Student: The target is a PRC-barrel domain-containing protein from Bacillales.

Target sequence: MRLSELSGKEIIGLDTGERMGVIGDSDLIIDPQNGTIESILLSGGGFLGLGKKREDIVIPWSSIIKIGPDMIIIQLKPLENQTAQK

Starting nanobody, numbered sequentially: EVQLVESGGGLVQPGGSLTLSCAASGSAARLYPKAWYRQAPGKKRELVAEITRYGDTDYMDSVKGRFTISRDNAKNSVYLQMNSLRAEDTAVYYCAAISRFGGYIVDYHWGQGTLVTVSS

The predicted pose of the binder on its target:
């Protein structure tokens, strides 16, 4: 699979089935020490958004459960279930 | 891995000012939106201010006009300038790196927190 093939897929949250949006152009954040993929970087600010919505988004590679033909399924982090700083 | 270390907390009188700093590290740290949260004793952690990697900001209503979030991507640092401090601003303040897509949090990292006490 080439990175450009992620464009146009819809991101779906595993636990909720929630449709989170369609991805556009993607980039990779790579650990150069071992060649592993750390994250996908999505550019959210589009030309049709007149460049005013700057929504670069970091999605950890480890959160990706499945990449299908039309969708990417990710595991969301449950923020409300953790009080890390009590 | 993204790591965040807050500093600058302390005791300050009502009406005073304080600047919080957050030093970020890790290979992707400066790509994340950053935020300041706070948690007062017995209360939920609440969003105070956030800033995108491009510098776009948003604030909770009670701090608008008093607090200013800023970032320096070259230093990988985030700041919260707090002016006109009130007793209700007393809390532990947390720096966060939070990535959202479609309104959902897809990744987050927290600092250890820094205590701000506003008292006479």
């Amino acid at each position: 699979m080439r990175l450009s093939e992620l464009s146009g897929k819809e991101i779906i949250g595993l636990d909720t089935g929630e449709r989170m949006g369609v991805i556009g152009d993607s980039d990779l954040i790579i650990d150069p020490q071992n060649g592993t993929i750390e994250s996908i970087l999505l550019s959210g600010g589009g030309f049709l958004g007149l460049g005013k919505k700057r929504e670069d988004i970091v999605i950890p590679w480890s959160s990706i459960i499945k990449i299908g033909p039309d969708m990417i399924i990710i595991q969301l982090k449950p923020l409300e279930n953790q009080t890390a700083q009590k | 891995e993204v790591q965040l270390v807050e500093s600058g907390g302390g005791l300050v009188q009502p009406g005073g000012s304080l600047t919080l700093s957050c030093a970020a590290s890790g290979s992707a740290a400066r790509l994340y939106p950053k935020a300041w949260y706070r948690q007062a004793p017995g209360k939920k952690r609440e969003l105070v201010a956030e800033i995108t990697r491009y510098g776009d900001t948003d604030y909770m209503d009670s701090v608008k006009g008093r607090f200013t979030i800023s970032r320096d991507n070259a230093k990988n640092s985030v700041y919260l300038q707090m002016n006109s401090l009130r007793a209700e601003d007393t809390a532990v303040y947390y720096c966060a790196a939070i990535s959202r897509f479609g309104g959902y949090i897809v990744d987050y990292h927290w600092g250890q927190g820094t205590l701000v006490t506003v008292s006479s």

Tutor: Every structure and binding effect described here is computed, not measured.

Student: Step one is S27Y+F101Y+Y108E. On the target, S27 hydrogen-bonds to E38, F101 fills a hydrophobic patch around I11, M20 and I57, and Y108 lies against K77 and L79.

Tutor: It is predicted to be tolerated, without gain, so the start remains the running best. E108 forms a salt bridge with target K77 while binder D107 loses its own, perhaps an even trade.

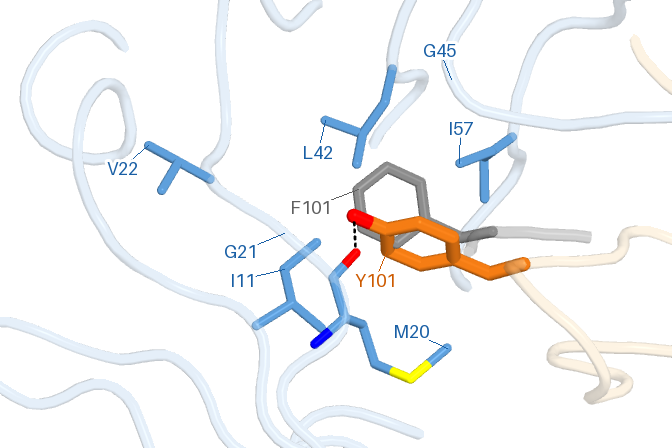
F101Y, old side chain gray and new orange, with target I11, M20 and I57 in blue. In every panel, a dashed line is a polar contact in that particular model; a bond that most other predictions lack is treated as absent in the text.

Student: And Y104K+I105M+D107Q? Y104 touches target E18, M20 and L76, I105 meets target L79, and D107 pairs with target K77.

Tutor: It is predicted to be very damaging. No reliable pose emerges; losing an aromatic ring and a salt bridge together may undermine CDR3.

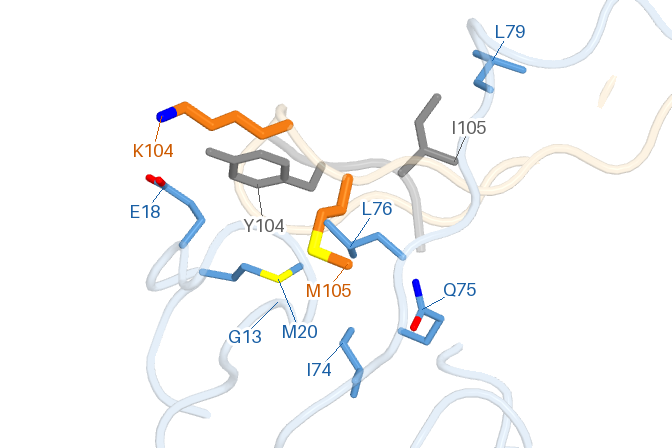
I105M and Y104K, superimposed on the earlier pose, near target E18, M20 and L79.

Student: R53S+Y108Q? R53 forms a salt bridge with target D56; Y108 contacts target K77 and L79.

Tutor: This scores above the start and becomes the running best. S53 hydrogen-bonds to target E55, and Q108 retains the L79 contact. The shorter serine may let the binder shift toward target loop L48–L50, where contacts appear.

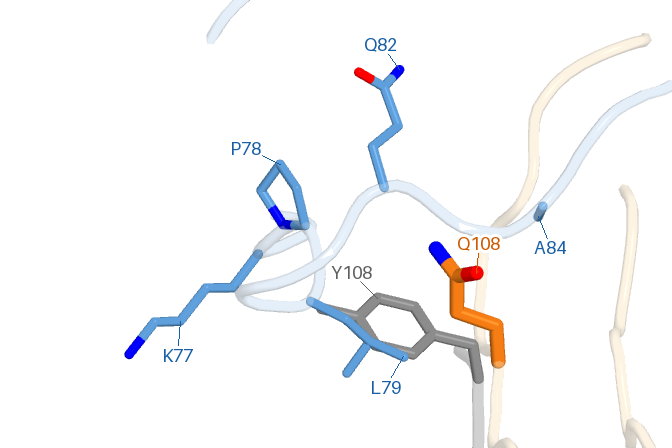
Y108Q beside target K77, P78 and L79.

Student: L31I+T57A+F101L? L31 touches target I29, T57 grazes target K53, and F101 occupies the hydrophobic patch.

Tutor: The predicted effect is neutral, so nothing is kept. I31 adds target L41 and L101 reaches target F47, possibly offsetting losses in the patch and along L48–L50.

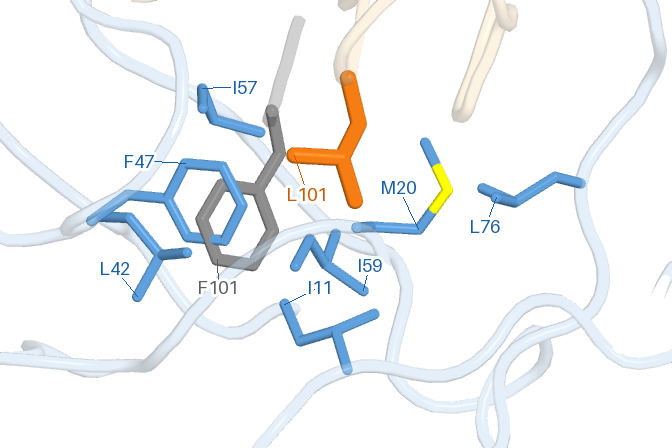
F101L among target I11, M20 and F47.

Student: T52N+S99V+Q108Y? T52 rests on target L48, S99 hydrogen-bonds to target V58's backbone, and Q108 touches target L79.

Tutor: It is expected to hurt badly, and its placement is uncertain. Valine lacks the hydroxyl for that hydrogen bond, one plausible cause.

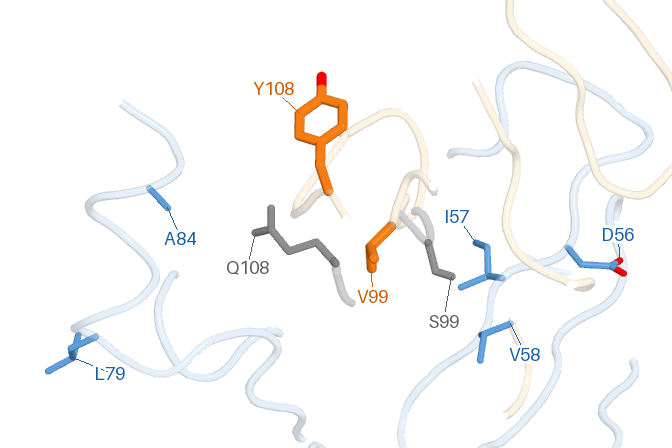
S99V and Q108Y with target V58 and L79.

Student: L31Y+F101L+V106I? L31 meets target I29, F101 sits in the patch, and V106 only skims target I59 and L76.

Tutor: This is predicted to improve binding and becomes the running best. Y31 spans target I29 and L41, L101 reaches target F47, and I106 settles against I59 and L76. Since F101L also appears in a neutral step, added bulk at 31 or 106 seems the likelier reason.

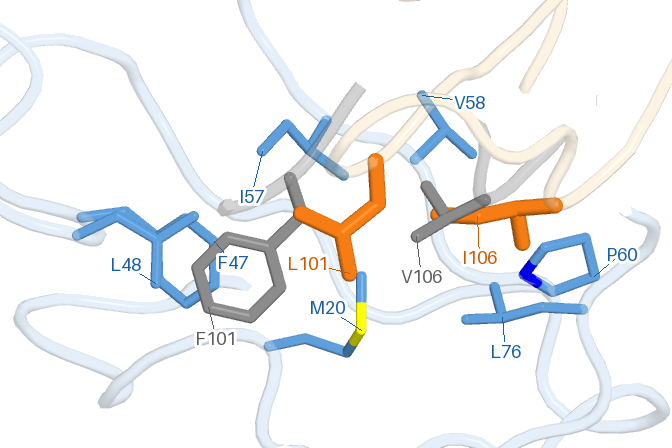
F101L and V106I with target M20, F47 and L76.

Student: A28P+Y104M+I105F? A28's backbone bonds to target E38, Y104 touches target E18, M20 and L76–P78, and I105 covers target L79.

Tutor: The predicted effect is strongly negative. Proline, lacking a backbone NH, loses the E38 bond, M104 keeps only L76, and F105 leaves L79. Any of these could contribute.

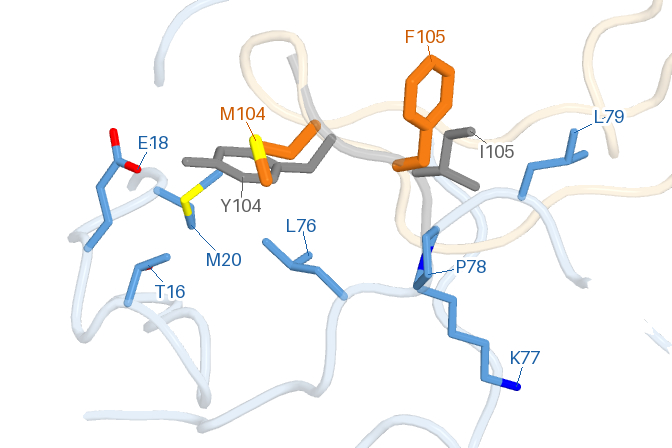
Y104M and I105F near target E18, L76 and L79.

Student: S99V+R100D+I105E? S99 bonds to target V58, R100 brushes target I57, and I105 holds target K77 and L79.

Tutor: It scores far below the running best. V99 loses its hydrogen bond, D100 has no steady partner, and E105 loses backbone pairing with K77, suggesting a loosened CDR3.

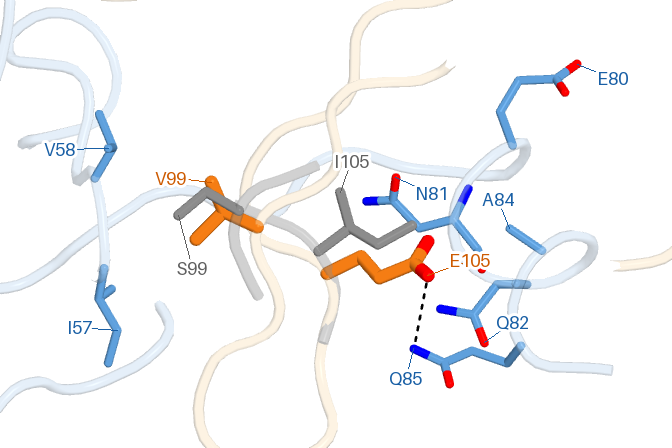
I105E and S99V with target V58, E80 and Q82.

Student: Y31V+K34M+I106V? Y31 covers target I29 and L41, K34 has no stable contact, and I106 meets target I59 and L76.

Tutor: This is predicted to impair binding. V106 keeps both partners and M34 gains none, but V31 loses I29, so shrinking position 31 is the likeliest cause.

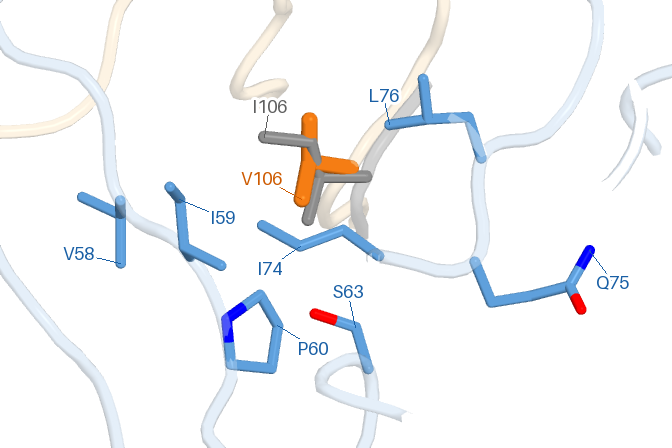
I106V beside target I59 and L76.

Student: A28M+R100A+I105W? A28 touches target I29 and E38, R100 grazes target I57, and I105 lies on target L79.

Tutor: It is expected to hurt greatly. M28 loses the backbone bond to E38, and W105 exchanges L79 for target Q82. Both may be too bulky.

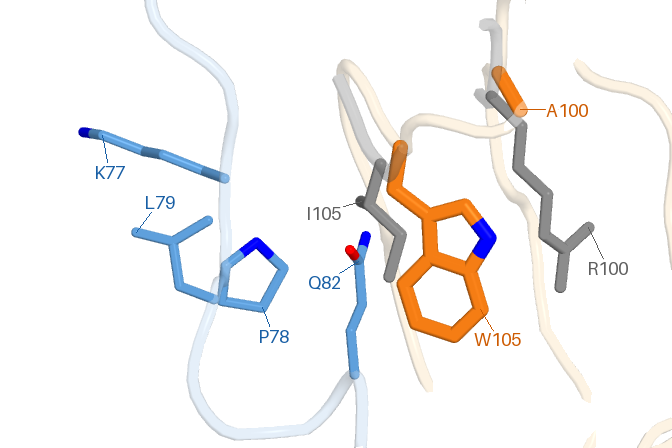
I105W and R100A near target K77, L79 and Q82.

Student: L101F+I106V+Q108Y? L101 touches target I11, M20 and F47, I106 meets target I59 and L76, and Q108 lacks a steady partner.

Tutor: This step is predicted to be advantageous and becomes the running best. F101 trades F47 for target G21, I23 and I57, V106 keeps I59, and Y108 hydrogen-bonds with target K77 and P78. The rings plausibly cover these surfaces better, though neither mutation is isolated.

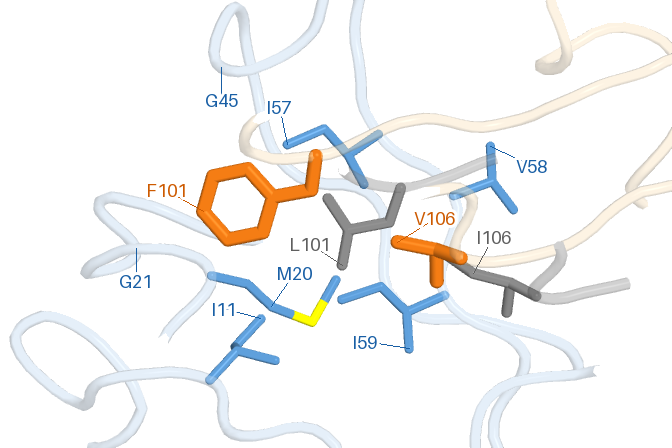
L101F and I106V among target I11, M20, I57 and I59.

Student: S99D+G102K? S99 bonds to target V58's backbone, while G102 hardly reaches target M20.

Tutor: It is predicted to be severely damaging. D99 keeps the bond and K102 meets M20, but binder F101 loses target G21 and I23. Larger, charged neighbours may unseat the ring.

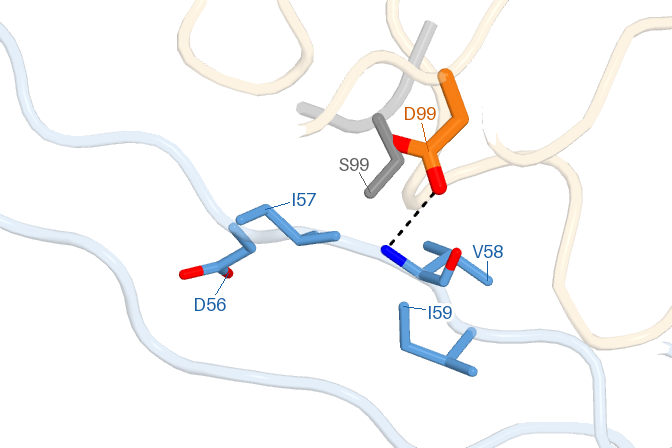
S99D beside target D56, I57 and V58.

Student: Y31I+Y104V? Y31 rests on target I29 and L41, and Y104 on target E18 and M20.

Tutor: This scores far below the running best. I31 loses L41, while V104 keeps both partners. Small branched side chains probably cover less surface than rings.

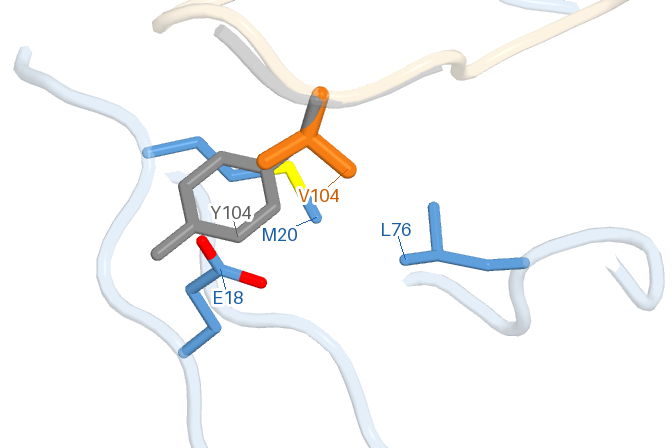
Y104V with target E18, M20 and L76.

Student: S27Y+E50M+F101L? S27 touches target D31, E50 hydrogen-bonds to the backbone of target G49 and L50, and F101 fills the patch.

Tutor: The predicted effect is sharply negative. Y27 adds target P32 and E38, but M50 disengages and L101 loses target G21 and I23. With S27Y and F101L each seen in tolerated combinations, suspicion falls on losing E50's hold on the loop.

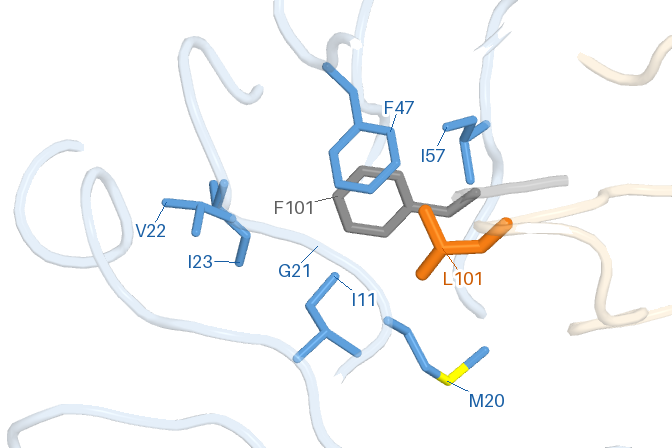
F101L near target I11, M20, F47 and I57.

Student: Y31G+F101L+Y108Q? Y31 covers target I29 and L41, F101 the patch, and Y108 target K77 and P78.

Tutor: It is predicted to impair binding greatly. G31 makes only glancing contact, L101 covers less of the patch, and Q108 detaches. An earlier running best carries L101 and Q108, so losing the ring at 31 probably deepens the drop.

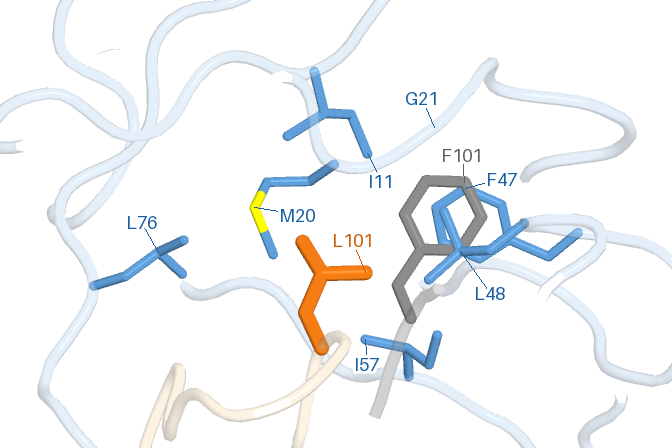
F101L with target I11, M20, G21 and F47.

Student: Y31W+Y54H+D56N? Y31 touches target I29 and L41, Y54 bonds to target D56, and the binder's own D56 skims target L48.

Tutor: It is predicted to be tolerated, leaving the running best unchanged. W31 keeps both partners, H54 keeps the hydrogen bond, and N56 stays peripheral, which may explain the tie.

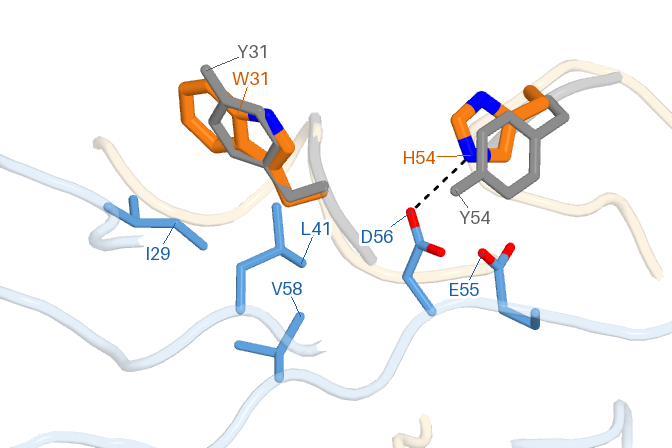
Y31W and Y54H beside target I29, L41 and D56.

Student: A28W+R100M? A28 sits against target I29, and R100 against target G49.

Tutor: This is expected to hurt severely. W28 adds target E38 and M100 moves to target L79. The binder shifts and loses contacts with target L48 and G49, perhaps displaced by the tryptophan.

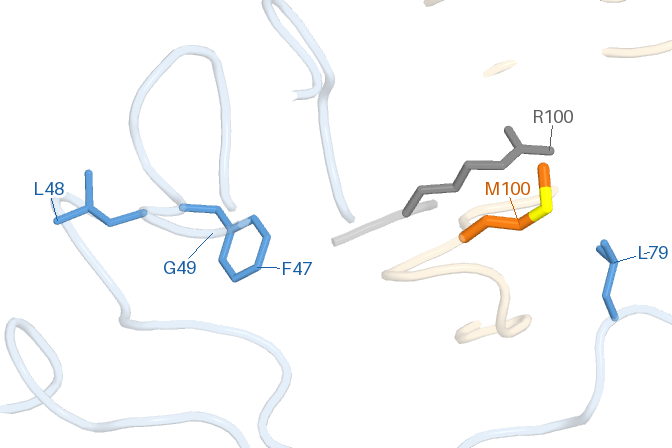
R100M near target L48, G49 and L79.

Student: Which design is best overall?

Tutor: The one from step eleven: EVQLVESGGGLVQPGGSLTLSCAASGSAARYYPKAWYRQAPGKKRELVAEITSYGDTDYMDSVKGRFTISRDNAKNSVYLQMNSLRAEDTAVYYCAAISRFGGYIVDYHWGQGTLVTVSS

It scores far above the start, with a confidently modelled interface. Because positions 101, 106 and 108 revert, it differs only by L31Y+R53S.

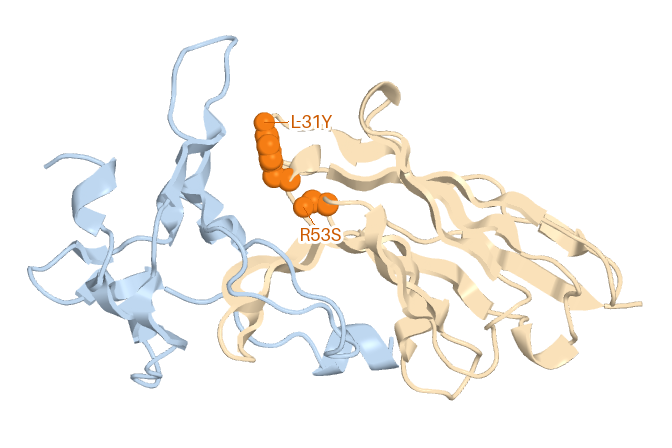
The final complex, target pale blue and binder pale orange, with side chains differing from the start as orange spheres.

Student: What does this target want from a binder?

Tutor: The predictions favor an aromatic residue at 31 across target I29 and L41, and serine at 53 bonding to target E55. In CDR3, they favor F101 in the hydrophobic patch, Y104 over target E18 and M20, I105 on target L79, and D107 and Y108 at target K77. Binder S99 and E50 supply hydrogen bonds to the target's backbone.

They disfavor bulk or proline at 28, shrinking 31, charge at 99 or 102, and replacing E50, S99, R100, Y104 or I105. These mutations come in combinations, so each position's role remains an inference.